# Mutating a nanobody against a VapC toxin

The starting design was a 113-residue nanobody (VHH) modelled against a largely helical surface of a VapC family toxin, from a type II toxin-antitoxin system of Nevskia.

Target sequence: MLYFDTSFLLPYFTTEASSTAVETFFSRHDFESFTISQWTATEFHSAISFKIRSGQLAAAMHDAILERFATARAETFLVVLPTAADFELAGGLLRDWKSGLRSGDALHLAIARNREATLVTLDKTLLKVARSLKIAHKTLPGS

Starting nanobody: QVQLVESGGGLVQPGRSLRLSCAASGYIRIGITVAWYRQAPGKQRELVASISYVGFTDYADSVKGRFTISRDNGKNTVYLQMNSLKPEDTAVYYCNVPALDYWGQGTQVTVSS

Residues are numbered sequentially along each chain, without an antibody scheme. The binder's CDR1 reached from target Tyr12 and Glu23 to Asp30 and Thr76. CDR2 lay against target residues 12 to 15 and the helix carrying Met61, Ile65 and Arg68, while CDR3 rested on target Glu23, Thr24 and Ser27.

All structures and effects on binding came from computational prediction, and none was measured. Each mutant was made from, and compared with, the best design so far, called the parent.

## 1. A99S

Binder Ala99, in CDR3, lay against target Glu23 and Thr24, its backbone hydrogen bonded to the latter. The binder bearing A99S was predicted to engage the target far less tightly than the parent. No reliable pose emerged, but the added hydroxyl may have fitted poorly so close to the helix.

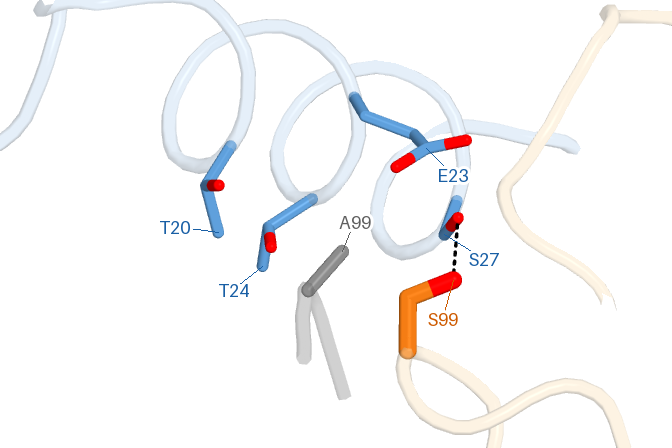
A99S beside target Glu23, Thr24 and Ser27, with the old side chain gray, the new one orange and target residues blue. In every panel, a dashed line is a polar contact in that particular model; the text counts only contacts that most of the models share.

## 2. Y53F and F56V

In CDR2, binder Tyr53 touched target Tyr12 and Arg68, while binder Phe56 covered target Thr14, Thr15, Leu57, Met61 and Ile65. The Y53F/F56V mutant was expected to bind far less avidly than the parent, and could not be placed with confidence. Valine may have been too small for the broad, mostly nonpolar patch, although the two mutations were not separated.

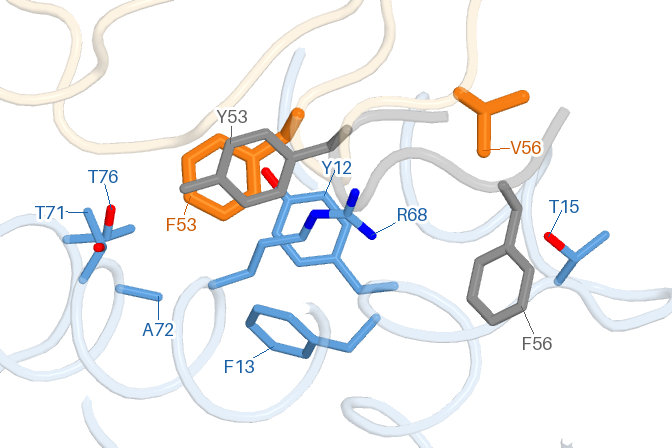
Y53F and F56V with target residues including Tyr12, Thr15 and Arg68.

## 3. R29Q

Binder Arg29, in CDR1, formed a salt bridge with target Asp30, hydrogen bonded to the backbone of Asp30 and Glu32, and touched Phe34 and Thr76. R29Q brought a large loss of predicted affinity. The pose became uncertain, plausibly because neutral glutamine could not sustain the charge pair.

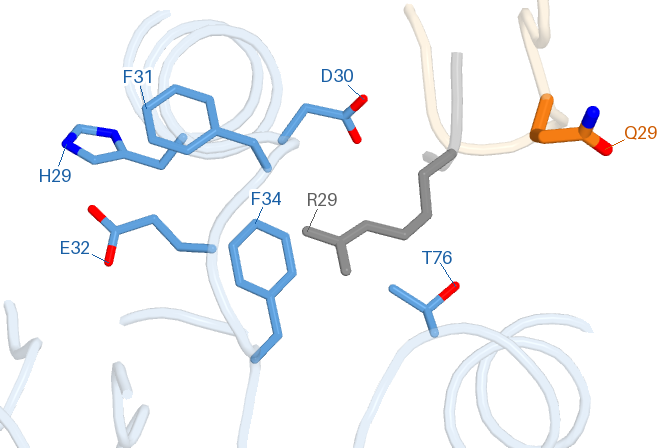
R29Q laid onto the parent's pose, near target Asp30, Glu32 and Phe34.

## 4. Y53N

Y53N put a small amide in place of the binder ring that leaned on target Tyr12 and Arg68. The computed verdict was an improved binder, which became the parent. Asn53 still touched target Tyr12 and now hydrogen bonded to its backbone, a gain that probably outweighed the lost Arg68 contact.

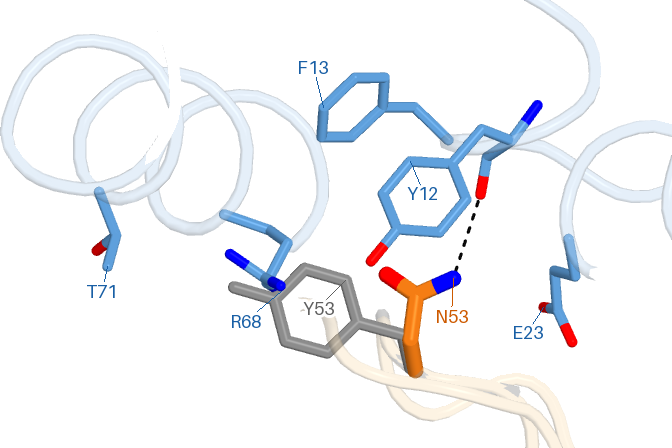
Y53N with target Tyr12, Phe13 and Arg68.

## 5. T33G and L100Y

Binder Thr33 hydrogen bonded to target Glu23 through both backbone and side chain, and binder Leu100 rested on target Ser27. When T33G and L100Y were introduced, predicted binding was greatly weakened, leaving no dependable pose. The missing threonine hydroxyl, the flexibility of glycine or the bulk of tyrosine could each have contributed.

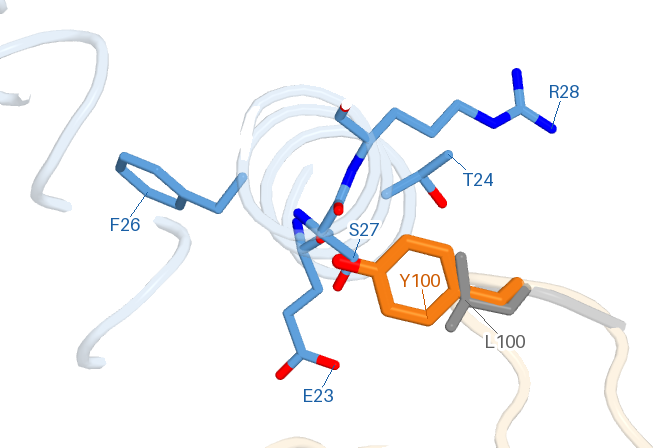
L100Y laid onto the parent's pose, near target Glu23, Thr24 and Ser27.

## 6. R29N

In the parent, binder Arg29 still paired with target Asp30 and bonded to the neighbouring backbone. The binder bearing R29N was predicted to hold the target much less tightly, and its placement was uncertain. Like glutamine, asparagine presumably lacked the reach and positive charge suited to this acidic loop.

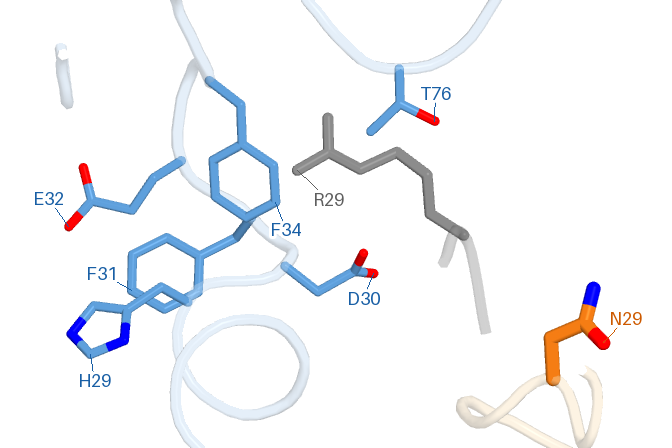
R29N laid onto the parent's pose, near target Asp30, Glu32 and Phe34.

## 7. G31N and N53L

The backbone of binder Gly31 and the side chain of binder Asn53 both hydrogen bonded to target Tyr12. The G31N/N53L mutant was expected to bind much less avidly than the parent, and gave no trustworthy pose. Leucine could not replace the amide's hydrogen bond, which may explain the loss, though G31N could also have mattered.

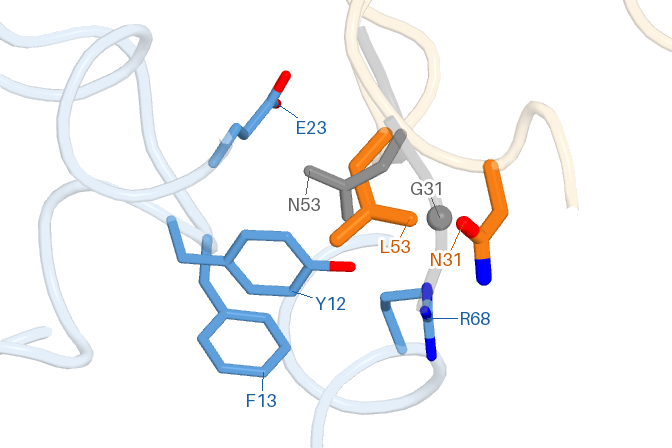
G31N and N53L laid onto the parent's pose, near target Tyr12 and Arg68.

## 8. I32L

Binder Ile32 only grazed target Glu23 and Ser27. I32L gave a gain in predicted affinity and was carried forward alongside Y53N. Leu32 settled against target Glu23, suggesting that moving the branch point one carbon outward improved the fit without adding volume.

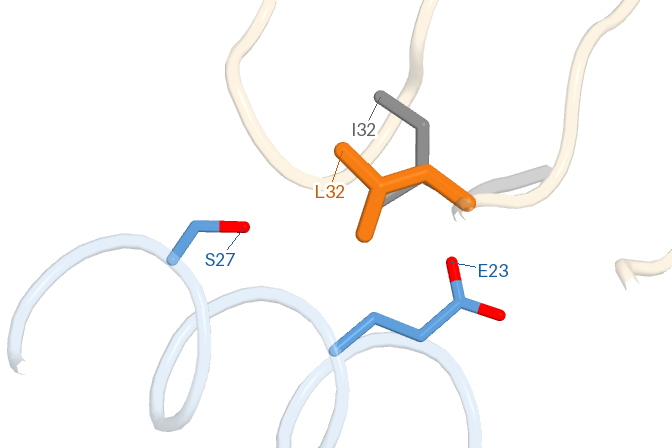
I32L with target Glu23 and Ser27.

## 9. G55R

G55R placed a long, charged side chain at binder Gly55, which had only brushed target Met61. The computed verdict was an impaired binder, so the parent was kept. Arg55 also made only marginal contact with Met61, while binder Asn53 gained contact with target Arg68. These contacts did not explain the decline.

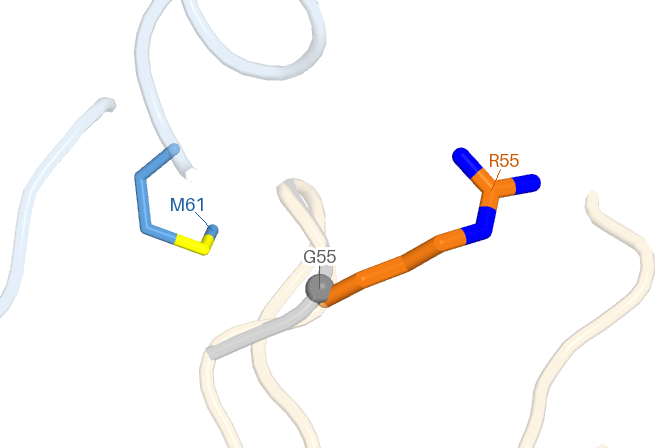
G55R with target Met61.

## 10. I30L and L32Y

Binder Ile30 sat against target Tyr12 and Phe26, and binder Leu32 against target Glu23. Introducing I30L and L32Y sharply weakened predicted binding. Without a reliable pose the cause remained open, though a rigid tyrosine ring may have fitted the helix less well than leucine.

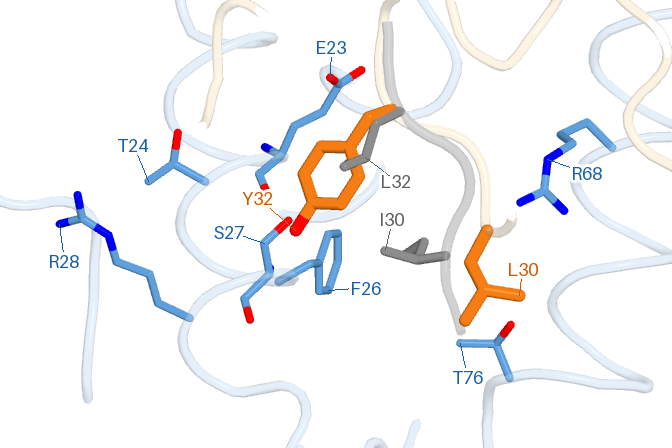
I30L and L32Y laid onto the parent's pose, near target Glu23, Phe26 and Ser27.

## 11. L32Y and P98I

Binder Leu32 contacted target Glu23, whereas binder Pro98 scarcely reached target Thr20. The binder bearing L32Y and P98I was predicted to engage far less tightly than the parent. Tyr32 merely skimmed target Glu23 and Ser27, and Ile98 stayed marginal, although binder Ile30 gained contact with target Thr76. Both mutants containing L32Y had fared badly, which cast suspicion on tyrosine without isolating it.

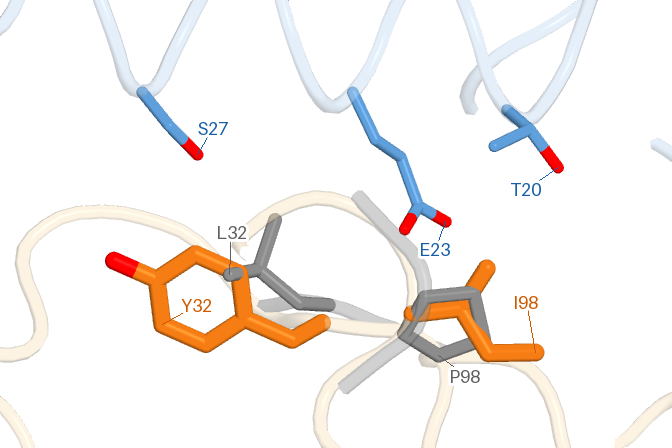
L32Y and P98I with target Thr20, Glu23 and Ser27.

## 12. F56Y

Binder Phe56 spanned target Thr14, Thr15, Leu57, Met61 and Ile65. The F56Y mutant was expected to bind less avidly than the parent. Tyr56 lost contact with target Leu57 but kept the rest, suggesting that its hydroxyl was poorly suited to the hydrophobic part of the patch.

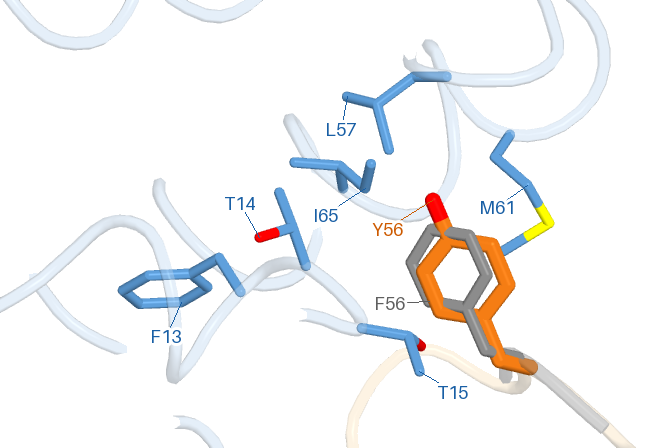
F56Y with target Thr14, Thr15, Leu57, Met61 and Ile65.

## 13. I30L and G31L

Binder Ile30 touched target Tyr12 and Phe26, and binder Gly31 made a backbone hydrogen bond to that tyrosine. Together, I30L and G31L gave a gain in predicted affinity, and this mutant became the parent.

Leu30 kept both aromatic neighbours and added target Phe34 and Thr76. Leu31 retained the backbone bond and reached target Arg68, while binder Arg29 regained contact with target Thr76. Broader packing probably accounted for the gain, though neither mutation could be credited alone. The result also made L32Y the likelier liability in mutant 10.

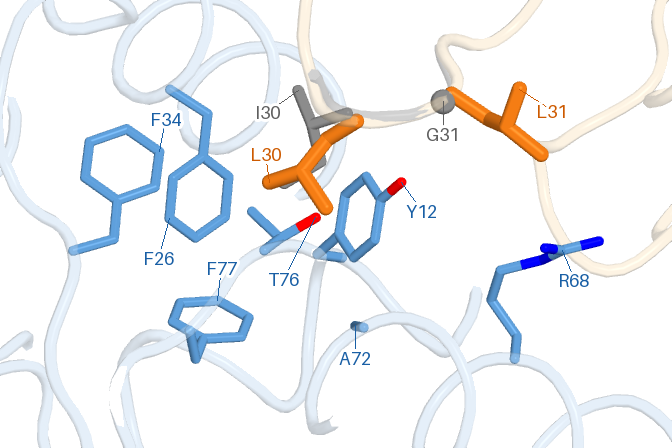
I30L and G31L with target Tyr12, Phe26, Phe34, Arg68 and Thr76.

## 14. P98L

Binder Pro98 made only glancing contact with target Thr20. For P98L, the computed verdict was a severely impaired binder. Leu98 touched Thr20 just as lightly, so the contacts offered no explanation. Proline restricts the backbone and may have held CDR3 in shape, which would also fit mutant 11.

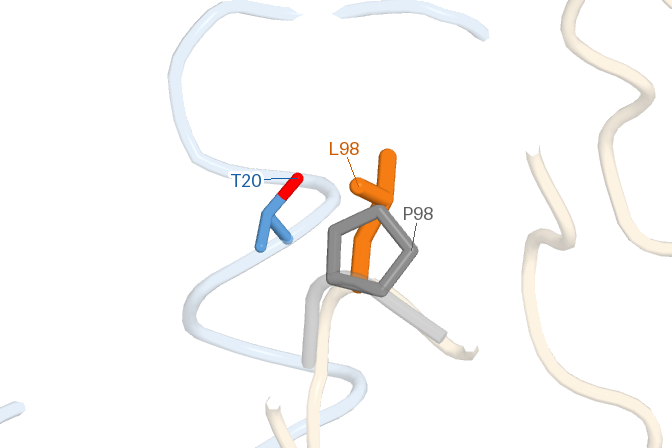
P98L with target Thr20.

## 15. Y27A and G55I

Binder Tyr27 grazed target Asp30, and binder Gly55 grazed target Met61. With Y27A and G55I introduced, predicted binding was greatly weakened.

Ala27 had no consistent target contact, while Ile55 pressed against target Met61 and Ala64. Binder Asn53 gained a hydrogen bond to target Glu23, and binder Val54 reached target Ala64. However, binder Arg29 now touched target Phe31 and lost its salt bridge, hydrogen bond and packing with target Asp30. That loss probably outweighed the additions, whichever mutation caused it.

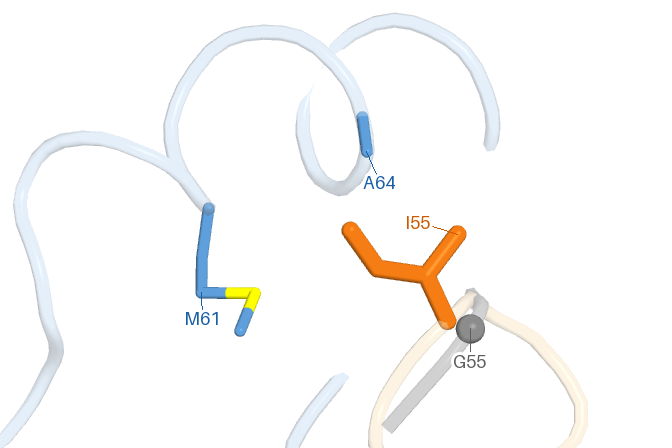
G55I with target Met61 and Ala64.

## 16. L100F

Binder Leu100 lay against target Ser27. The binder bearing L100F was predicted to engage the target far less tightly than the parent. Phe100 still met Ser27, but binder Leu30 lost contact with target Phe34. The larger ring may have disturbed the seating of CDR1, as tyrosine might have done in mutant 5.

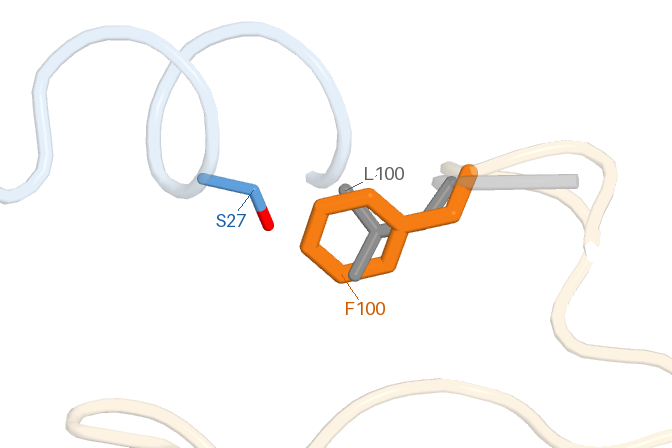
L100F with target Ser27.

## The resulting design

Mutant 13 was the best overall. It carried I30L, G31L, I32L and Y53N, had a confidently modelled interface, and was predicted to bind far better than the starting design.

Final sequence: QVQLVESGGGLVQPGRSLRLSCAASGYIRLLLTVAWYRQAPGKQRELVASISNVGFTDYADSVKGRFTISRDNGKNTVYLQMNSLKPEDTAVYYCNVPALDYWGQGTQVTVSS

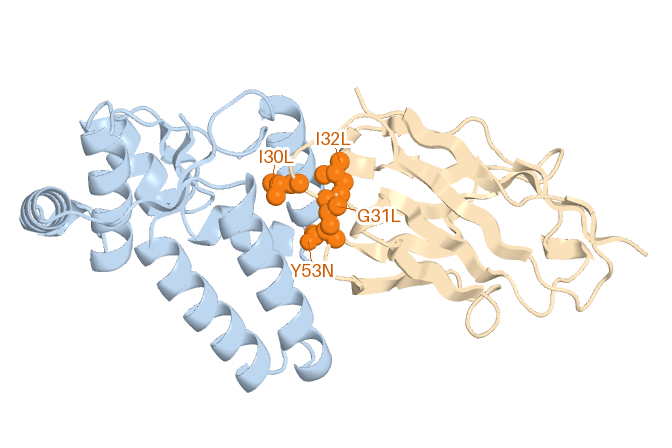
The final complex, with the target pale blue, the binder pale orange and side chains that differ from the start as orange spheres.

## What this target wants from a binder

The predictions favored a CDR1 that combined polar anchors with aliphatic packing. Binder position 29 needed a long, positive arginine for the target's Asp30 loop. Leucines at binder positions 30 to 32 covered target Tyr12, Phe26, Phe34, Thr76, Arg68 and Glu23, while binder Thr33, never changed alone, hydrogen bonded to that glutamate.

In CDR2, they favored a small hydrogen-bonding asparagine at 53 for the target Tyr12 backbone, and phenylalanine at 56 for the patch around target Leu57, Met61 and Ile65, beside the untested binder Val54. In CDR3, they favored keeping small Ala99 between rigid Pro98 and aliphatic Leu100.

The binder substitutions to avoid were neutral amides at 29, arginine at 55, added hydroxyls at 56 or 99, leucine at 98 and phenylalanine at 100. Paired mutations also argued, less firmly, against tyrosine at 32 and against extra contacts gained at the expense of the salt bridge to target Asp30.